# Nanobody design against a Fibrobacterota acyl carrier protein

The target is an acyl carrier protein from Fibrobacterota, or possibly one domain of it. Proteins of this family carry growing acyl chains during fatty acid synthesis. The site considered here is mostly helical, with some adjoining loop, and mixes acidic and hydrophobic side chains.

Target sequence: MDLPSDEQLLERVQNVAIEILKVKREEVTSGAKFIDDLGADSLDKVTLLMALEDEFKESISDEEAKELTTVGSTVDFIKRKIGGIKQ

Starting nanobody (VHH): QVQLQESGGGLVQAGGSLRLSCAASGNISSFDRLGWYRQAPGKEREFVAGIYGDRTYYADSVKGRFTISRDNAKNTVYLQMNSLKPEDTAVYYCAARLKGERENYWGQGTQVTVSS

In silico complex, binder last:
């Protein structure tokens, strides 16, 4: 099995968010918004983006980053990015 | 506890330059984030520039004019500010976050005033 499961992707995104934002795991639900619910400031958002790129070895454009507003949308984005690299 | 001390602020004419310094009392390698923020009267504190690992980031309003750097041997973070504008007038704060902590440590701030 070369691709992470949905559960593994969620856990890895959660771990990154916990480390960067210093939040509790129970706060990092799929619907949690990084800014409104998890208290991210401007540097936190930039740092989170960088940490996600490092965790998943994927580049995230500025335009794509606009879609990463919740934990769940971030998982969905990563899943598409990893799953889209078939060739 | 970590203490941060800014210096280098002052009064400068528009178009001029200033270099801010932020000396840390702890080992700077223990921080996972270093940055500069500023607060103008009546406004909320806003992000200016930051370092995470080997990467630097800038607010759009300062890109191309400001440069953040650090010197781990001197335990110091710098902000080089060029082509200053009156809208850059603010109290500038150094900020750092230790690995594993949720809140920033803040310096006392240094006033930068840019006259037209």
């Amino acid at each position: 099995m070369d691709l992470p499961s949905d559960e593994q992707l969620l856990e890895r995104v959660q771990n990154v968010a916990i480390e960067i934002l210093k939040v509790k795991r129970e706060e990092v639900t799929s619907g949690a918004k990084f800014i409104d619910d998890l208290g991210a400031d401007s540097l936190d958002k930039v740092t989170l983006l960088m940490a996600l790129e490092d965790e998943f070895k994927e580049s995230i454009s500025d335009e794509e980053a606009k879609e990463l507003t919740t934990v769940g949308s971030t998982v969905d984005f990563i899943k598409r990015k990893i799953g889209g690299i078939k060739q | 506890q970590v203490q941060l001390q800014e210096s280098g602020g002052g009064l400068v004419q528009a178009g001029g330059s200033l270099r801010l310094s932020c000396a840390a009392s702890g080992n700077i390698s223990s921080f996972d984030r270093l940055g500069w923020y500023r607060q103008a009267p009546g406004k909320e504190r806003e992000f200016v520039a930051g370092i995470y690992g080997d990467r630097t980031y800038y607010a759009d309003s300062v890109k191309g004019r400001f440069t953040i750097s650090r010197d781990n041997a001197k335990n110091t973070v710098y902000l080089q500010m060029n082509s200053l504008k009156p809208e850059d007038t603010a109290v500038y704060y150094c900020a750092a976050r230790l690995k594993g902590e949720r809140e920033n440590y803040w310096g006392q701030g240094t006033q930068v005033t840019v006259s037209s």

Numbering runs sequentially along each chain and follows no antibody scheme. Every structure and binding effect described here comes from computation, not experiment. Each variant is made from the baseline, the best design so far, and compared with it.

## The binder's CDR loops

The first replacement is Y to D at position 52, in CDR2. The starting design has no reliably modelled placement on the target, so its residues have no known partners. The variant is predicted to bind worse and is also unplaced. An added carboxylate may suit this acidic target poorly.

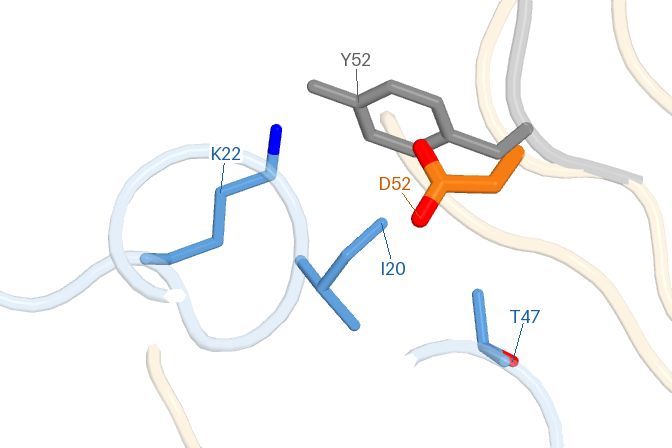
Y to D at position 52 near target I20, K22 and T47, with the old binder overlaid on the new pose; close-ups show the old side chain in gray, the new in orange and target residues in blue. These views use one predicted model apiece and draw its polar contacts as dashes; the text counts only contacts that most of the models share.

Also in CDR2, Y to M at position 57 exchanges an aromatic ring for a flexible hydrophobic chain. This is expected to hurt. The pose remains uncertain, leaving no contacts to explain why.

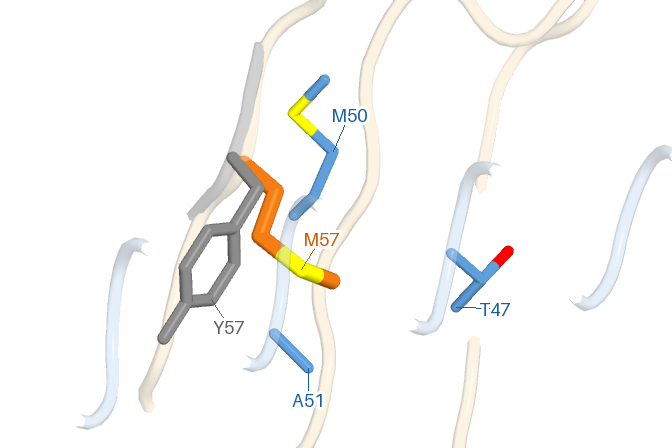
Y to M at position 57 near target T47, M50 and A51, with the old binder overlaid on the new pose.

In CDR3, R to I at position 102 removes a positive charge. Predicted binding is reduced, again without a dependable pose. Weaker attraction to the acidic target is one possible cause.

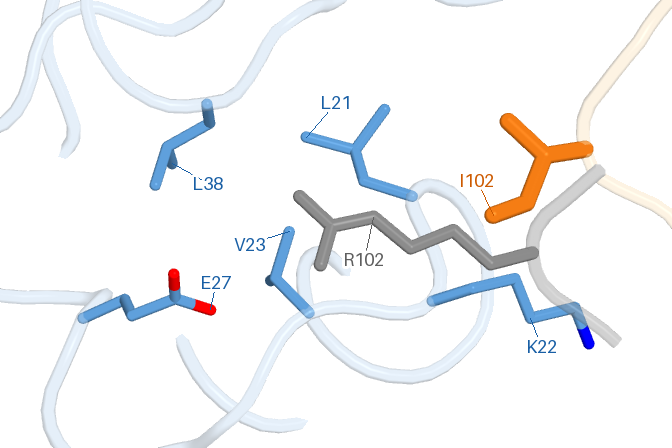
R to I at position 102 near target L21, K22 and V23.

D to W at position 32 puts a large ring in place of a CDR1 carboxylate. The calculation disfavors it, and the unsettled model offers no structural reason.

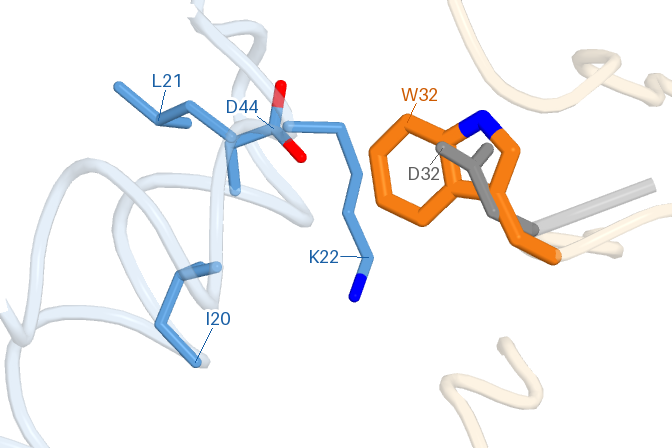
D to W at position 32 near target I20, L21, K22 and D44, with the old binder overlaid on the new pose.

G to R at position 50 adds a long, basic side chain to CDR2. It is expected to reduce affinity, and the binder is still unplaced. Extra positive charge alone does not appear to be enough.

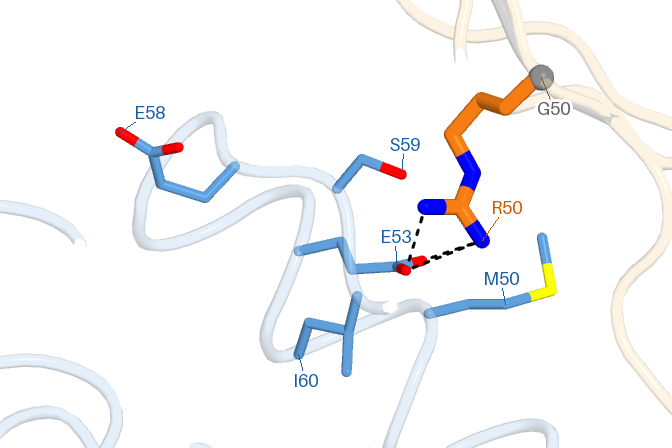
G to R at position 50 near target M50, E53 and I60, with the old binder overlaid on the new pose.

## CDR1 and target L43

L to F at position 34 enlarges a hydrophobic CDR1 residue, likewise without known partners. Predicted binding is greatly improved, and this variant becomes the baseline. The complex now has a credible pose, yet F34 only grazes target L43. Direct contact hardly explains the gain; the ring may instead help shape the binder's surface.

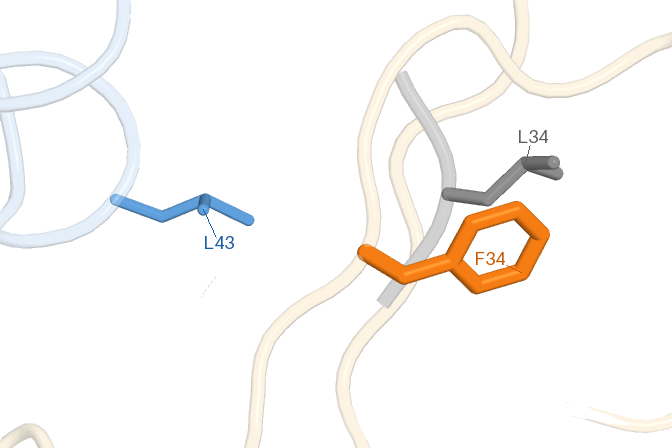
L to F at position 34 beside target L43.

Next door, G to Q at position 35 replaces a glycine in marginal contact with target L43. Predicted binding is essentially unchanged, so the baseline stays. Q35 packs against target L43 and hydrogen bonds to its backbone and to target T47.

The pose also shifts. Binder D32 gains a salt bridge and binder Y52 a hydrogen bond with target K22, while binder Y37 trades its backbone hydrogen bond with target L43 for packing. Binder Y37 and F47 both stop packing against target S42. These gains and losses may cancel.

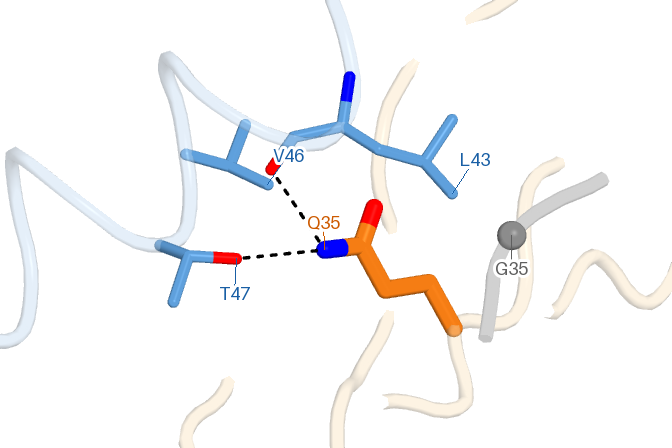
G to Q at position 35 with target L43, V46 and T47.

G to A at position 35 adds just a methyl group to the same glycine. The variant is predicted to bind worse. A35 still only brushes target L43, and binder F47 loses its packing against target S42 and L43, which may account for the cost.

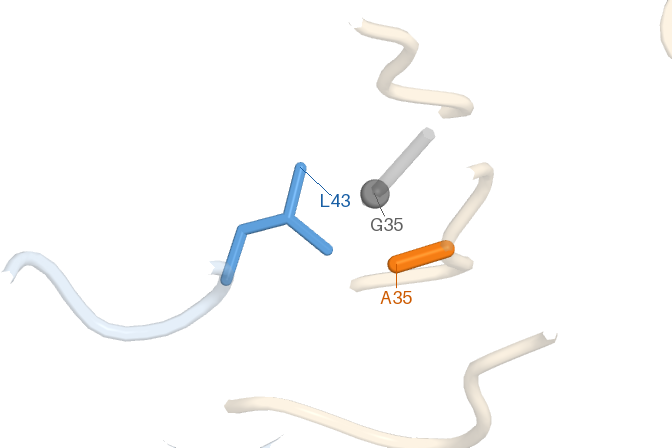
G to A at position 35 beside target L43.

## CDR2 and CDR3 across the site

R to Y at position 102 replaces an arginine that rests against target K22. This is expected to hurt badly, and the model no longer places the binder reliably. Since isoleucine is also disfavored here, arginine's charge or flexible reach may matter, although it has no salt bridge in the baseline.

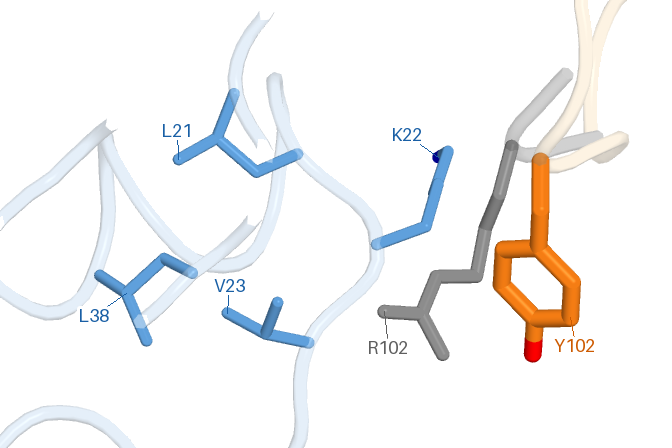
R to Y at position 102 near target L21, K22 and V23, with the variant overlaid on the earlier pose.

Y to R at position 57 alters a residue that packs against target V46, L49 and M50 and hydrogen bonds to target D62. The replacement is expected to enhance affinity greatly and joins F34 in the baseline. R57 still lies against target L49 and M50, forms salt bridges with target E53 and D62, and hydrogen bonds to the backbone of target I60. Arginine probably fits because its hydrocarbon stem covers the hydrophobic patch while its charged tip reaches the acidic rim.

Elsewhere, binder Y37, Y52 and D60 gain hydrogen bonds to target S42, E19 and D62, respectively. Binder F47 gives up packing against target S42 and L43, and binder R55 loses its salt bridge to target E53.

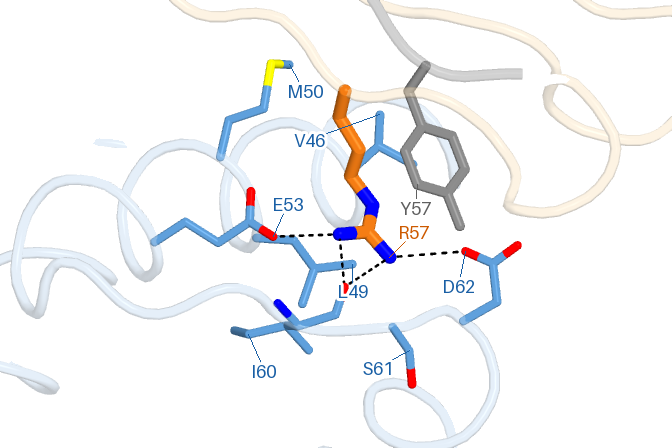
Y to R at position 57 with target V46, L49, M50, E53, I60 and D62.

The next variant combines Y to E at position 52 with R to M at position 57. Y52 hydrogen bonds to target E19 and packs against target I20, T47 and M50, while R57 bridges target E53 and D62. Predicted binding is sharply reduced, and no trustworthy pose remains. Glutamate could be repelled by target E19, and methionine cannot form salt bridges, but their separate costs are unknown.

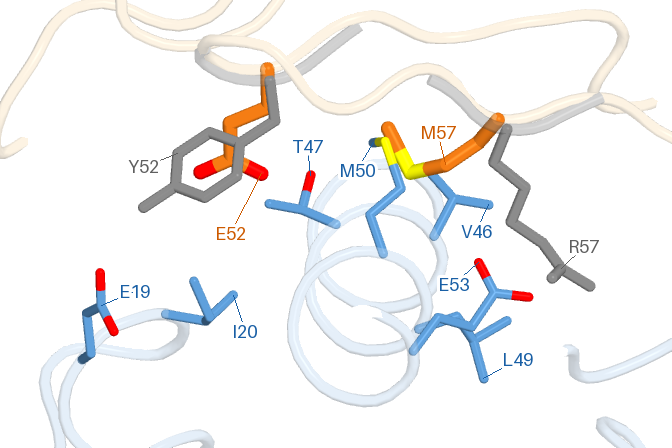
Y to E at position 52 and R to M at position 57 near target E19, I20, M50 and E53, with the variant overlaid on the earlier pose.

In CDR3, R to H at position 97 replaces an arginine that forms salt bridges with target D41 and D44. The calculation strongly disfavors it. H97 only skims target D41, L43 and D44, probably being too short and too weakly charged to hold the aspartates. Binder D60 also loses a hydrogen bond to the backbone of target D62. New packing by binder R57 against target V46, and by binder R102 against target L21 and K22, does not compensate.

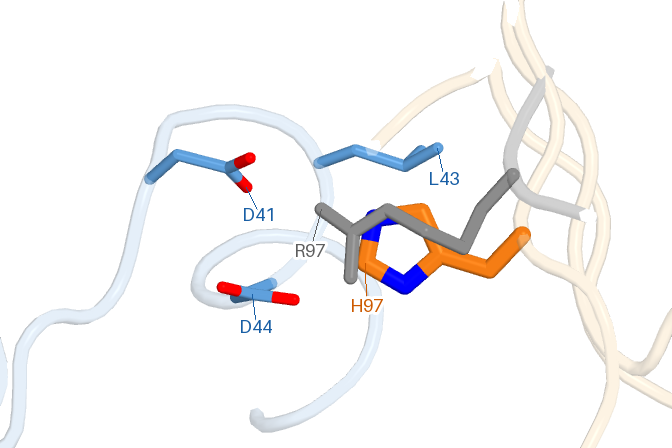
R to H at position 97 with target D41, L43 and D44.

## Around target L43 and M50

G to A at position 35 returns on the baseline carrying R57, where the glycine still just grazes target L43. This time predicted binding is about the same, and the glycine is kept. A35 makes the same faint contact. The binder F47 packing that alanine disrupted earlier is already absent, which may explain the different result.

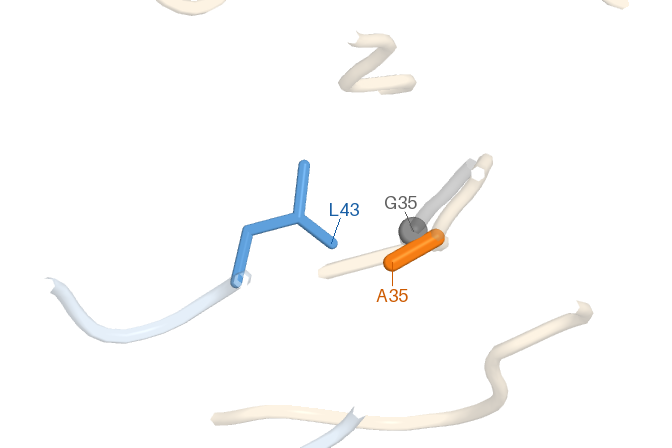
G to A at position 35 beside target L43.

In CDR2, I to Y at position 51 comes together with R to K at position 55. I51 lightly touches target M50, while R55 packs against target M50 and D54 and forms a salt bridge with the latter. The pair is expected to help, and both enter the baseline. Y51 and K55 make the same contacts as their predecessors, so the gain is unexplained and cannot be assigned to either.

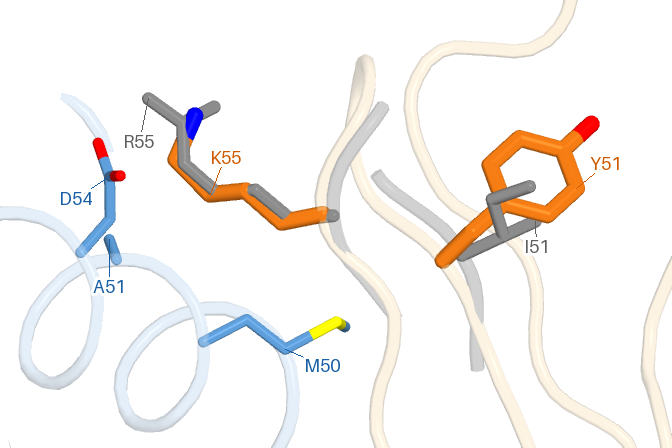
I to Y at position 51 and R to K at position 55 with target M50, A51 and D54.

R to Y at position 97 again replaces the partner of target D41 and D44. The variant is predicted to bind far worse. Y97 packs against target L43 and hydrogen bonds to target D44, but the salt bridges are gone. Together with histidine, this suggests that the position needs a full positive charge.

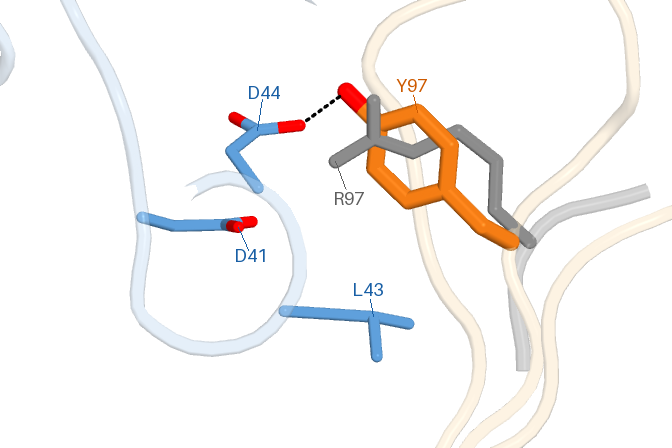
R to Y at position 97 with target D41, L43 and D44.

G to T at position 35 is paired with Y to L at position 52. The glycine brushes target L43, and the tyrosine contacts target E19, I20, T47 and M50. The combination is expected to reduce affinity considerably. T35 packs against target L43 and L52 against target T47, M50 and A51, but position 52 no longer reaches target E19 or I20.

Binder R33 loses its hydrogen bond to the backbone of target I20. Binder Y37 switches its hydrogen bond from the side chain of target S42 to its backbone and gains packing against target L43, while binder R102 settles against target K22. Losing the hold on target E19 and I20 is a plausible cause, though neither replacement is tested alone.

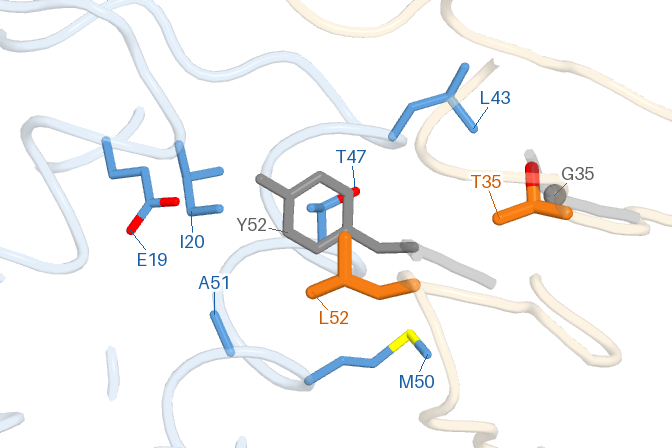
G to T at position 35 and Y to L at position 52 with target E19, I20, L43, T47 and M50.

K to M at position 55 replaces a lysine that packs against target M50 and D54 and pairs with the latter's charge. Predicted binding is effectively unchanged, and K55 stays. M55 keeps the packing without the salt bridge, suggesting that this charge pair contributes little.

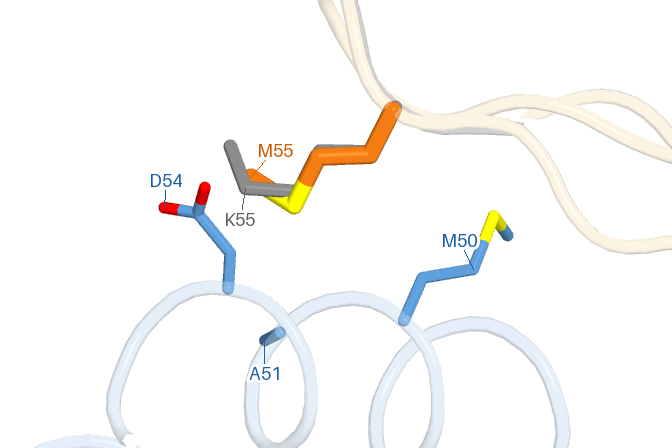
K to M at position 55 with target M50, A51 and D54.

## What the target wants from a binder

The best design carries F34, Y51, K55 and R57. It is predicted to bind far better than the start, with a confidently modelled interface.

Final sequence: QVQLQESGGGLVQAGGSLRLSCAASGNISSFDRFGWYRQAPGKEREFVAGYYGDKTRYADSVKGRFTISRDNAKNTVYLQMNSLKPEDTAVYYCAARLKGERENYWGQGTQVTVSS

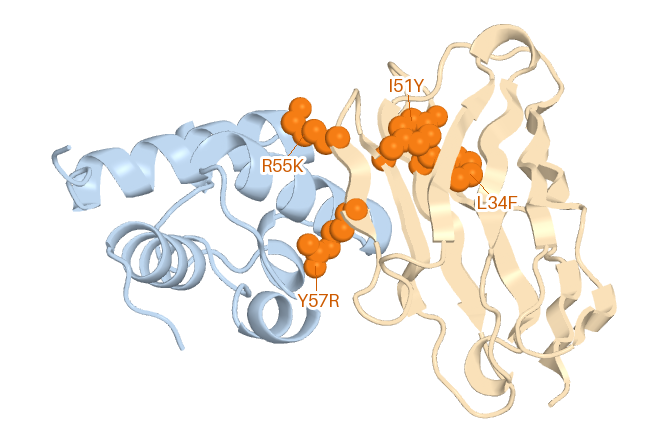
The whole final complex, with the target in pale blue, the binder in pale orange and side chains that differ from the start as orange spheres.

The predictions favor long, basic side chains aimed at particular acidic patches: binder R97 at target D41 and D44, and binder R57 at target E53 and D62. They also favor phenylalanine over leucine at binder position 34, despite its minimal contact. Binder Y52 appears to supply a useful mix, a ring against target I20, T47 and M50 and a hydrogen bond to target E19.

Several unvaried residues complete the modelled interface. Binder R33 forms a salt bridge with target D44, packs against target L43 and T47, and hydrogen bonds to the backbone of target I20. Binder N104 hydrogen bonds to target D41. In the framework, binder Y37 engages target S42 and L43, binder F47 lies against target V46, and binder D60 hydrogen bonds with target D62 despite their like charges.

Binder position 55 accepts methionine as well as lysine, and enlarging G35 brings no predicted gain. The calculations argue against removing the arginines at binder positions 57, 97 and 102, placing an acid at 52, or introducing W32 or R50, though those last two are tried only on the starting design. Added packing is not expected to repay the loss of the salt bridges to target D41 and D44.